# Designing a minibinder against ribosomal protein bS6

The target is small ribosomal subunit protein bS6 from an unclassified Nitrospirota bacterium.

Target sequence: MQLYESIFIIRPSLSDDDTNKLIEKMKGLIEKAGATLLILENWGKKKLAYEIKREHRGTFVYLHFKAAGNVVGELEHSYRLEDSVLKFLTVRLEHPPAPKPAAAPMGQAQPQPREFERDRV

Starting binder: MSEKAARILEEVGELFATMPIREIMEELSPENDPLEIFDALIEYKARLEAEEEARERRRRRAQ

This is the structural model for those sequences.
């Protein structure tokens, strides 16, 4: 089992209902393949620095999941088939964020990656 | 590559080993467009994969 992050960008013209259906489709696909979904976030519509397929905005959706086998291949195959998916990226966390040398300069030394700052706020 | 894209790629490379791409997107968003950060992540991933391929080729030649 390995940790992954995936971001996909959805056409802004999709209704909220269709956007949610697409997100649930991708969640269901990875879960059916045996993945454990850890984080799912809809980051909302964002302005794009350049057009993708004539869209100036896109809805960014973030997935963080634990998977084995070819789950990433299945997910990205599905992204490629979806006309509403403008762009995507998937990365493997081979190294959980490496422990930085200790000592945040703010007087709270926590030898953890910045992603764990949720525990504070 | 443009000067802007090269700068963002350098910043992504510095952060990639220390935080997940979720946080990289948040860290760089106030100053950079999300799509430009996204493209830099794609480019950086491609470079990591190319380095891994080169390492594998060196190992095979050593035999």
């Amino acid at each position: 089992m390995q940790l992954y992050e995936s971001i996909f960008i959805i056409r802004p013209s999709l209704s909220d209902d269709d956007t949610n259906k697409l997100i649930e489709k991708m969640k269901g696909l990875i879960e059916k393949a045996g993945a454990t979904l850890l984080i799912l976030e809809n980051w909302g519509k964002k302005k794009l620095a350049y057009e993708i397929k004539r869209e100036h905005r896109g809805t960014f959706v973030y997935l963080h999941f634990k998977a084995a086998g070819n789950v990433v291949g299945e997910l990205e195959h599905s992204y490629r088939l979806e006309d509403s998916v403008l762009k995507f990226l998937t990365v493997r966390l081979e190294h959980p964020p490496a422990p930085k040398p200790a000592a945040a300069p703010m007087g709270q030394a926590q030898p953890q990656p910045r992603e764990f700052e949720r525990d504070r706020v | 590559m443009s000067e802007k894209a090269a700068r963002i790629l350098e910043e992504v490379g510095e952060l990639f080993a220390t935080m997940p791409i979720r946080e990289i997107m948040e860290e760089l968003s106030p100053e950079n467009d999300p799509l430009e950060i996204f493209d830099a992540l794609i480019e950086y991933k491609a470079r990591l994969e190319a380095e891994e391929e080169a390492r594998e080729r060196r190992r095979r030649r050593a035999q």

Every structure and outcome described here was computed, and none was measured.

## The binder's first two helices and their loops

The first round changed the binder's Met19 to His, and predicted binding was unchanged. Neither side chain made steady contact with the target from this loop position, so the starting design remained the baseline, the design on which the next change was made.

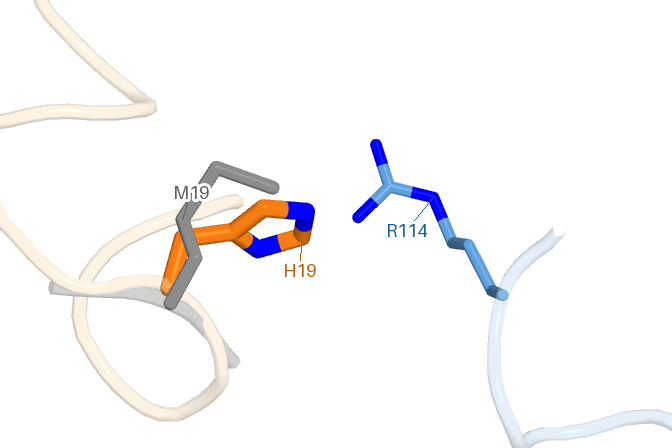
Met19 to His near target Arg114, with the old binder laid onto the new pose, the old side chain gray, the new one orange and the target blue. Only one of the repeated predictions is pictured each time, with dashes for its possible hydrogen bonds; the discussion ignores those that don't recur across predictions.

Changing Glu27 to Arg together with Asp33 to Ser was computed to be neutral. Position 27, in helix 2, stayed clear of the target with either charge. In the following loop, Ser33 only grazed target Ala49, against which aspartate had rested, and binder Met25 left target Phe60. These contacts appeared dispensable, and the baseline stood.

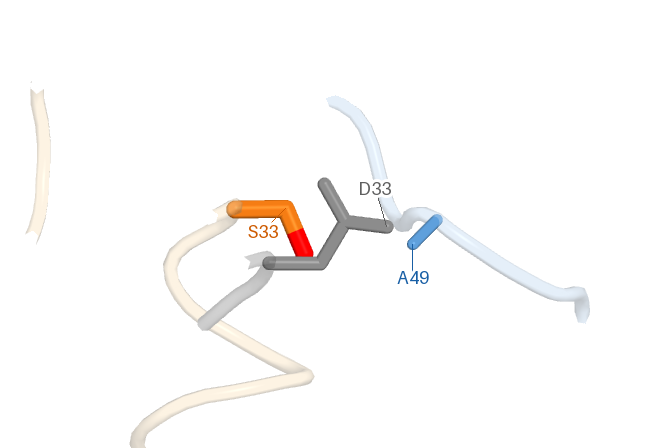
Asp33 to Ser beside target Ala49.

Ala6 to Leu, in helix 1, also left predicted binding unchanged and was not kept. The larger side chain, like the alanine, found no lasting partner on the target.

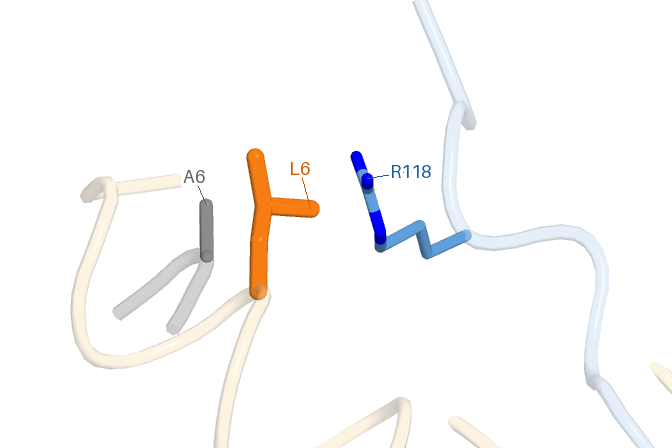
Ala6 to Leu, with target Arg118.

Replacing Ile21 with Phe gave a poorer predicted binder. From helix 2, isoleucine had packed against the target's Glu5, Ile7 and Val91 and formed a backbone hydrogen bond to Glu5. Phenylalanine kept all this and reached target Ser6 and Tyr62, but binder Phe38 lost touch with target Ile9. The ring may have been too bulky to fit without disturbing nearby packing, and Ile21 stayed.

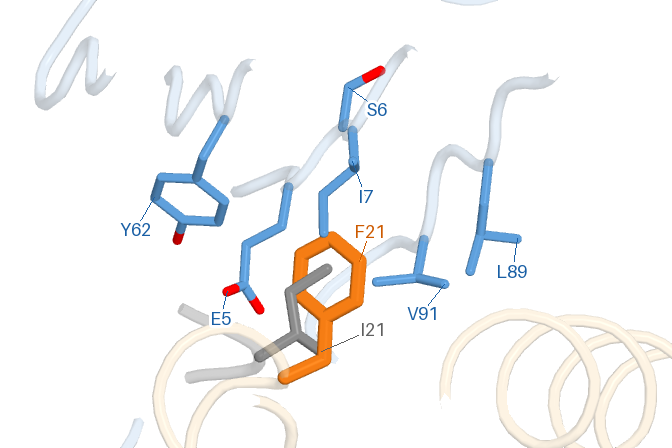
Ile21 to Phe among target Glu5, Ser6, Ile7, Tyr62, Leu89 and Val91.

## Helix 3 and its neighbors

The next round combined Leu15 to Met, Met19 to His and Pro34 to Phe, and predicted binding improved. Positions 15 and 19 made no steady target contact before or after. At the start of helix 3, Phe34 retained proline's contacts with target Lys46 and Phe60 and added Trp43, a natural partner for an aromatic ring. Binder Phe38 gained target Phe60 as Met25 lost it, and binder Ile42 reached target Lys87. Better packing is a plausible explanation, although no one change could be credited. All three entered the baseline.

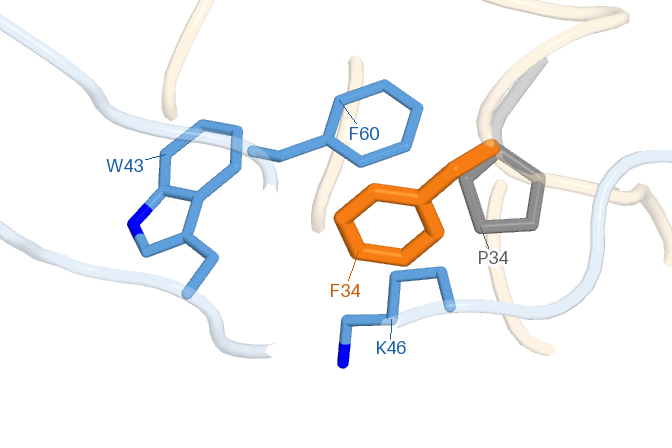
Pro34 to Phe with target Trp43, Lys46 and Phe60, the old binder laid onto the new pose.

With Glu23 changed to Asn, the design was no more or less likely to bind, by the model. This helix 2 position gave up only a glancing contact with target Pro97, and the baseline kept its glutamate.

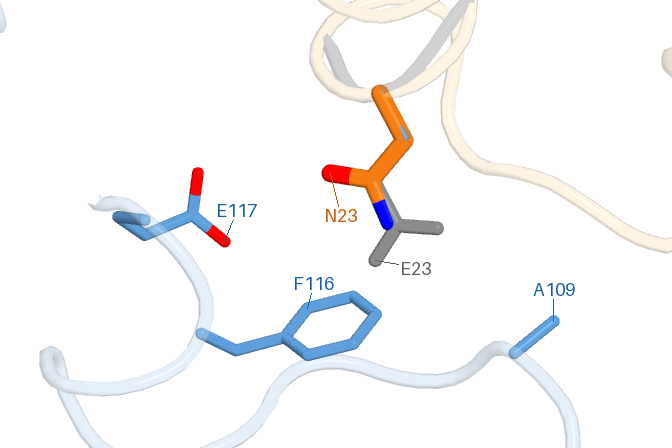
Glu23 to Asn with target Ala109, Phe116 and Glu117, the old binder laid onto the new pose.

Three changes in helix 3, Glu36 to Met, Asp39 to Glu and Leu41 to Ala, together reduced predicted binding sharply. Met36 added target Tyr50 to its contact with Ala49. Glu39 still hydrogen-bonded to Tyr50 but lost aspartate's salt bridge to target Lys87, showing that the same charge on a longer side chain need not find the same partner. Ala41 scarcely reached target Leu89, which leucine had covered. The binder's Phe16, Ile21 and Phe38 also lost contact with target Val91, Glu5 and Phe60, respectively. Any of these losses could have contributed, and the set was discarded.

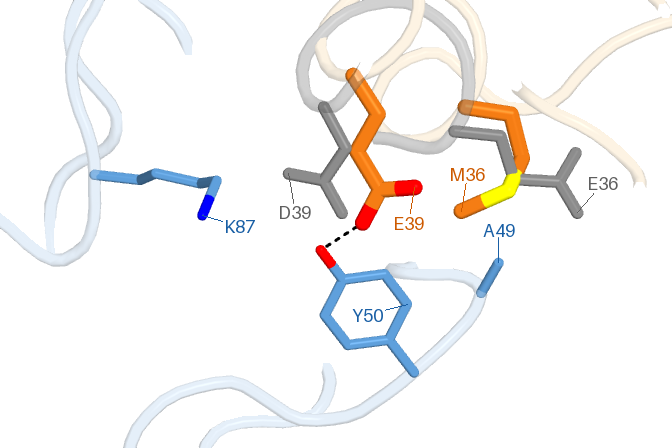
Asp39 to Glu and Glu36 to Met beside target Ala49, Tyr50 and Lys87.

Arg22 to Tyr, in helix 2, made no difference to predicted binding. Tyrosine preserved the backbone hydrogen bond to target Glu5 and the packing on Glu41, Trp43 and Tyr62, while a hydrogen bond replaced the salt bridge to Glu41. Binder Ile42 slipped off target Lys87. A large side chain with a polar tip apparently served here even without a charge. Arg22 remained in the baseline.

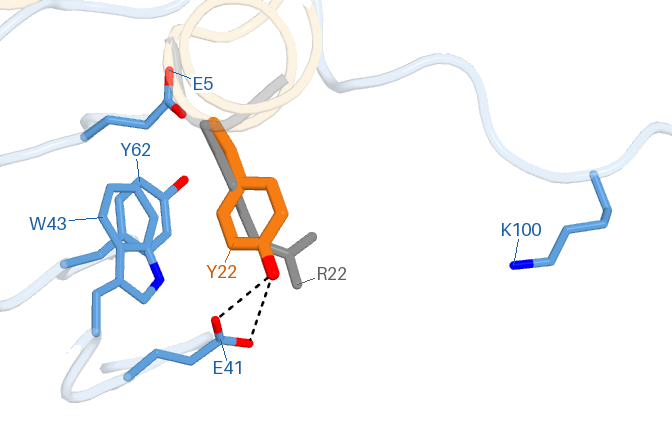
Arg22 to Tyr among target Glu5, Glu41, Trp43, Tyr62 and Lys100.

A round of Glu23 to Gln, Phe34 to Asp and Leu35 to Phe was computed to be neutral overall. Gln23 had no steady partner. Asp34 traded packing on target Trp43 and Phe60 for a salt bridge with Lys46. Phe35 kept leucine's contacts with target Leu48, Tyr50 and Ile52 and spread onto Ile9, Ala49 and Phe60. Meanwhile binder Asp33 and Glu36 left target Ala49, and Pro20 left target Pro97. Gains and losses may have cancelled, and nothing was carried forward.

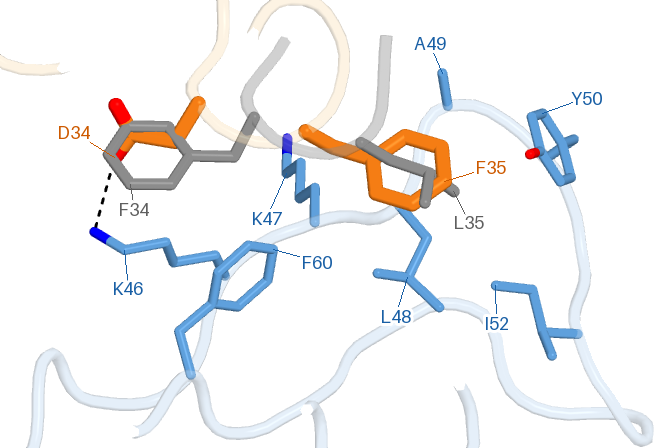
Leu35 to Phe and Phe34 to Asp beside target Lys46, Leu48, Ala49, Tyr50, Ile52 and Phe60.

Pairing Glu26 to Ile with Phe34 to Ser likewise left predicted binding where it was, and the baseline held. Position 26 stayed off the target. Ser34 touched only target Phe60, letting go of Trp43 and Lys46, while binder Met25 returned to Phe60. The ring at 34 therefore seemed replaceable, which cautions against assigning the earlier improvement to it alone.

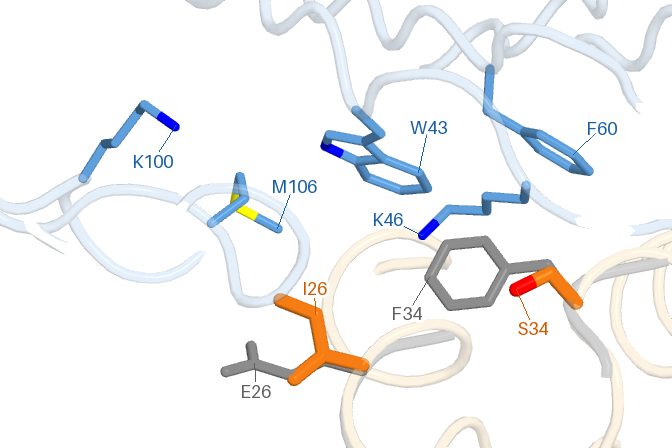
Phe34 to Ser and Glu26 to Ile, with target Trp43, Lys46, Phe60, Lys100 and Met106.

Glu26 to Ala with Ile42 to Leu produced a design expected to be a stronger binder, and both changes joined the baseline. Position 26 again had no steady contact, and Leu42 kept target Leu89 while giving up Lys87. The contacts did not explain the gain. Alanine and leucine both suit helices well, so a steadier binder fold is one possibility.

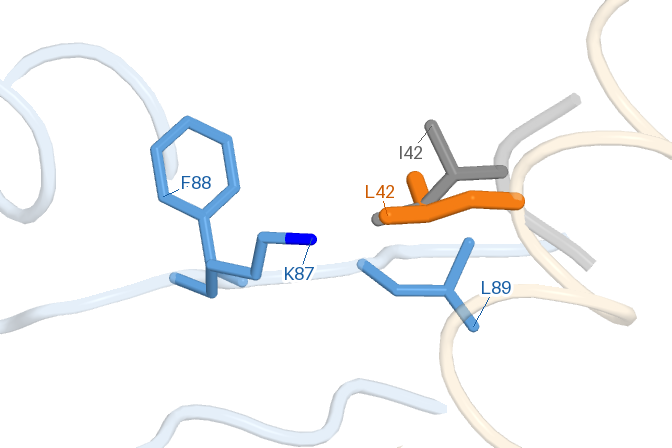
Ile42 to Leu beside target Lys87, Phe88 and Leu89.

## The target's strands around Ile7

When Ile21 was changed to Val and Asp33 to Glu, predicted binding was unchanged. The shorter valine lost target Ile7 but held Glu5 and Val91, along with the backbone hydrogen bond. Glu33 still lay against target Ala49 and added a hydrogen bond to its backbone. Valine was either adequate or compensated by that bond, and neither change was adopted.

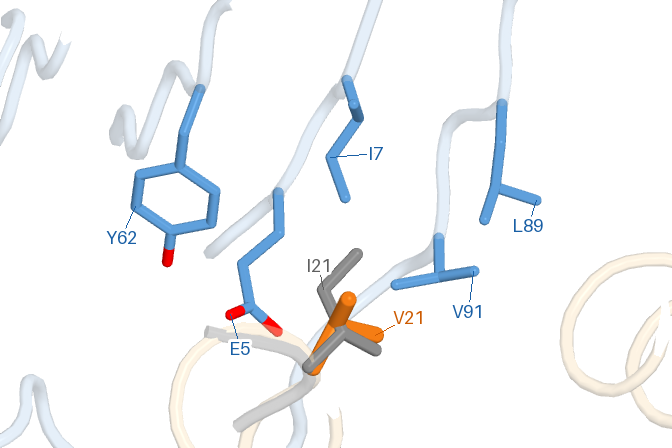
Ile21 to Val among target Glu5, Ile7, Tyr62, Leu89 and Val91.

Ile21 to Arg was computed to be strongly unfavorable. Arginine, like valine, kept target Glu5 and Val91 and lost Ile7, but this time the binder shifted on the target. No salt bridge formed with Glu5. A long, charged side chain was probably hard to accommodate on this largely nonpolar patch, and the baseline retained isoleucine.

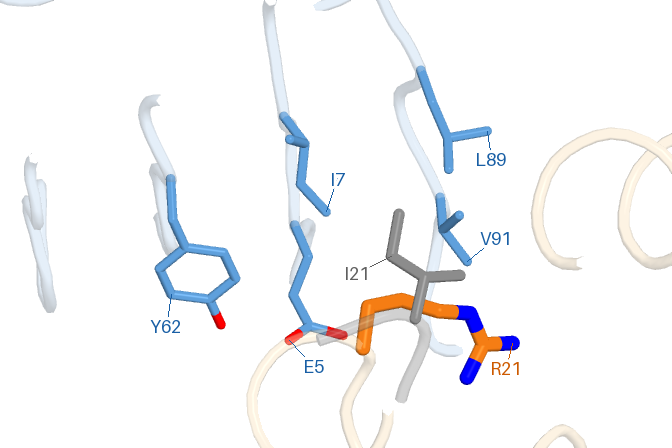
Ile21 to Arg among target Glu5, Ile7, Tyr62, Leu89 and Val91.

Glu23 to Lys had no effect on predicted binding and was left behind. Neither residue engaged the target, which likely explains why reversing the charge mattered so little.

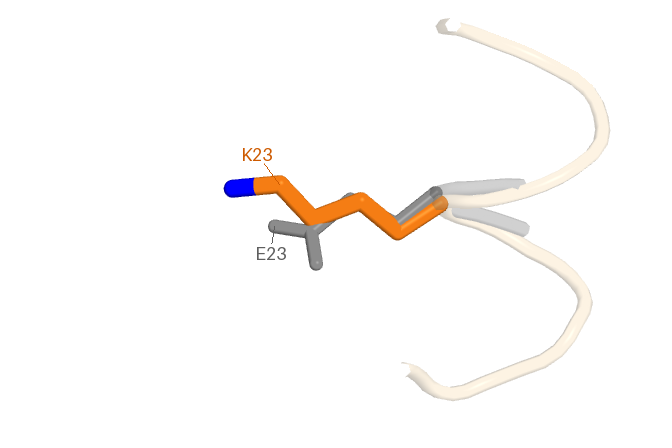
Glu23 to Lys, with the old binder laid onto the new pose and no target residue close enough to be drawn.

Combining Glu23 to Arg with Phe38 to Tyr made the design less likely to bind, by the model. Arg23 had no steady target contact. In helix 3, Phe38 had nestled among target Ile7, Ile9, Phe60, Lys87, Phe88 and Leu89. Tyrosine formed a hydrogen bond to the Phe88 backbone but lost Ile7 and Phe60. The binder moved, breaking its Asp39 salt bridge to target Lys87 and its Leu42 contact with target Leu89. Since other changes at 23 had been tolerated, the added hydroxyl was the likelier cause, perhaps pulling the ring out of its hydrophobic seat. Both changes were dropped.

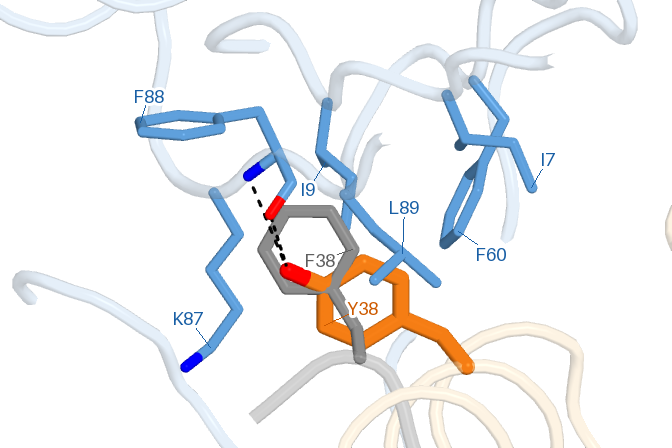
Phe38 to Tyr among target Ile7, Ile9, Phe60, Lys87, Phe88 and Leu89.

## The start of helix 2 and the target's tail

Changing Pro20 to Ser gave a better predicted binder, which became the baseline. In the loop before helix 2, proline had brushed target Glu5, Leu93 and Pro97, and serine just as lightly touched Glu5, Leu93 and His95. The larger difference lay elsewhere, as binder Met25, Ala26 and Phe34 all met Pro105 in the target's tail. Serine can cap a helix and frees the backbone, which may have helped that arrangement. The tail, rich in proline and alanine, may be flexible, so its modelled position deserves caution.

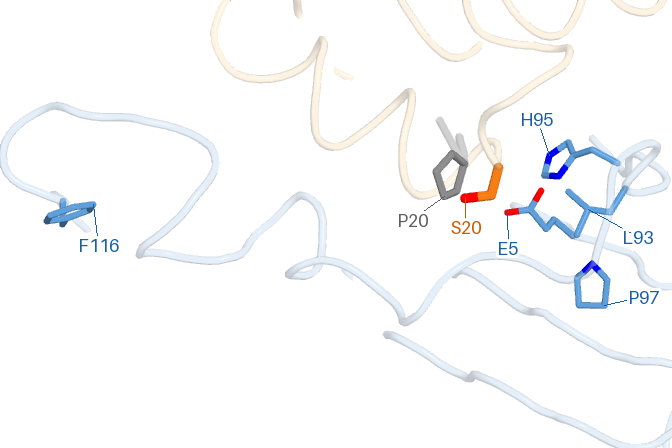
Pro20 to Ser near target Glu5, Leu93, His95, Pro97 and Phe116.

After Arg22 was changed to Lys and Ala26 to Asp, the design was expected to be a much weaker binder. Lysine kept the Glu5 backbone bond, the Glu41 salt bridge and the packing on target Trp43 and Tyr62. It lost arginine's packing against Glu41 and a hydrogen bond to the backbone of target Ala102. Asp26 left target Pro105, as did binder Met25 and Phe34. Release of the tail may have caused the drop, but the two changes could not be separated. Neither was kept.

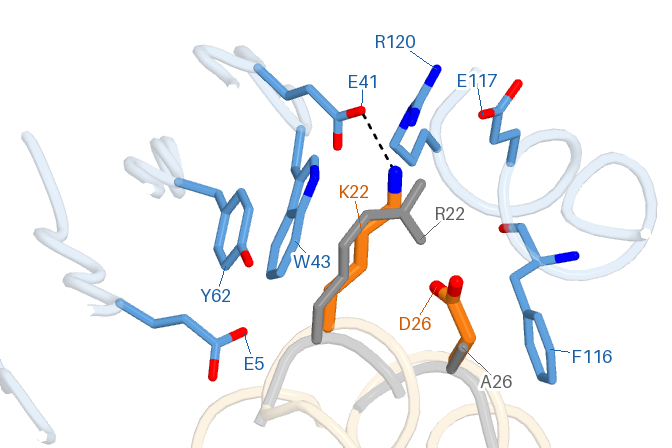
Arg22 to Lys and Ala26 to Asp, with target Glu5, Glu41, Trp43, Tyr62, Phe116, Glu117 and Arg120.

Ala17 to Pro together with Ile21 to Ala reduced predicted binding, leaving the baseline in place. The loop residue at 17 lost a faint contact with target His95. Ala21 kept the backbone hydrogen bond to target Glu5 but no longer packed on Glu5, Ile7 or Val91, while binder Lys45 settled against target Thr90 and Val91. Either the lost packing or a loop stiffened by proline could have been responsible.

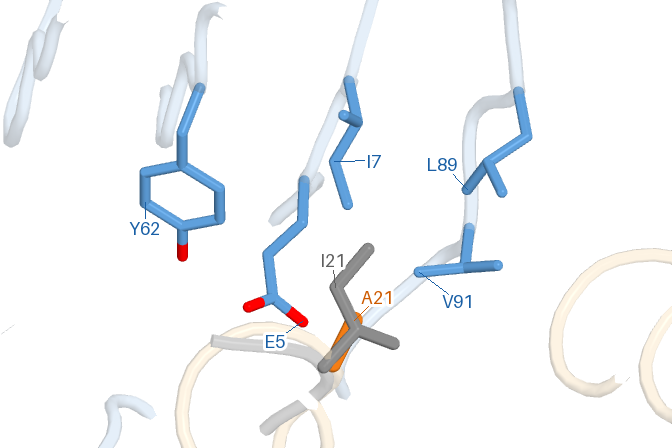
Ile21 to Ala among target Glu5, Ile7, Tyr62, Leu89 and Val91.

Ile21 to Ala, this time with Glu23 to Ala and Glu52 to Lys, left predicted binding unchanged. Ala21 shed the same packing, and Ala23 stayed off the target. Lys52, in helix 3, brought a like charge near target Arg92, and binder Lys45 gained packing on target Thr90. The contacts did not reveal why this combination was tolerated, but alanine at 21 was evidently not always costly. These changes were not adopted.

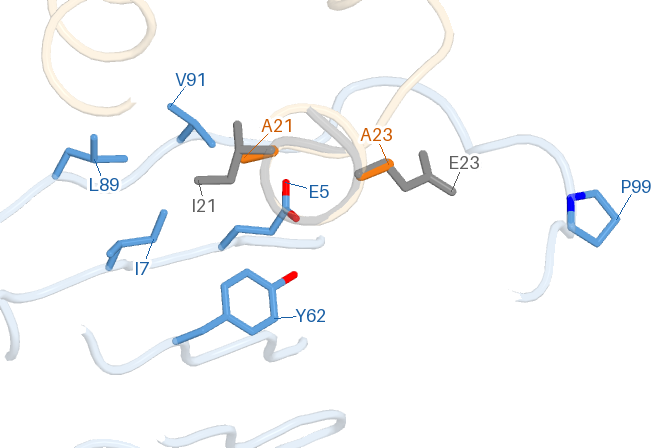
Ile21 to Ala and Glu23 to Ala, with target Glu5, Ile7, Tyr62, Leu89, Val91 and Pro99.

## What the predictions favor on bS6

The best design was the baseline established by Pro20 to Ser, which also carried Leu15 to Met, Met19 to His, Glu26 to Ala, Pro34 to Phe and Ile42 to Leu. It was a far better predicted binder than the start, with a confidently modelled interface in which His19 now made a backbone hydrogen bond to target His95.

Final binder: MSEKAARILEEVGEMFATHSIREIMAELSPENDFLEIFDALLEYKARLEAEEEARERRRRRAQ

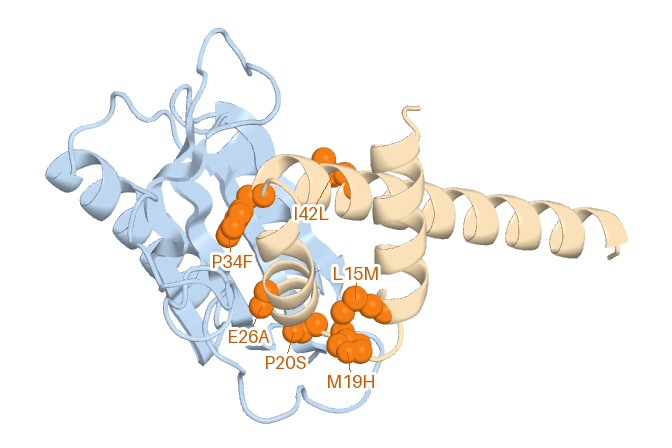
The whole final complex, with the target pale blue, the binder pale orange and side chains that differ from the start as orange spheres.

The predictions favored nonpolar packing across the target's strands. Binder Phe38 sat at its center, against target Ile7, Ile9, Phe60 and Leu89, flanked by Leu42 on target Leu89 and Leu35 on the loop bearing Leu48, Tyr50 and Ile52. Position 21 suited a compact aliphatic side chain facing target Ile7 and Val91, with isoleucine the safest choice.

Around this core, the favored designs had Asp39 linking target Tyr50 and Lys87, and a large, polar-tipped residue at 22, arginine or tyrosine, against target Glu41, Trp43 and Tyr62. Serine was preferred to proline at 20, and Met25, Ala26 and Phe34 offered a nonpolar surface to target Pro105. Positions 23, 33 and 34 tolerated varied side chains.

The predictions argued against phenylalanine and especially arginine at 21, and probably against tyrosine at 38. Two combinations were also best avoided: Lys22 with Asp26, and Met36 with Glu39 and Ala41. On this target, an extra contact or hydrogen bond was no guarantee of better predicted binding when the surrounding packing suffered.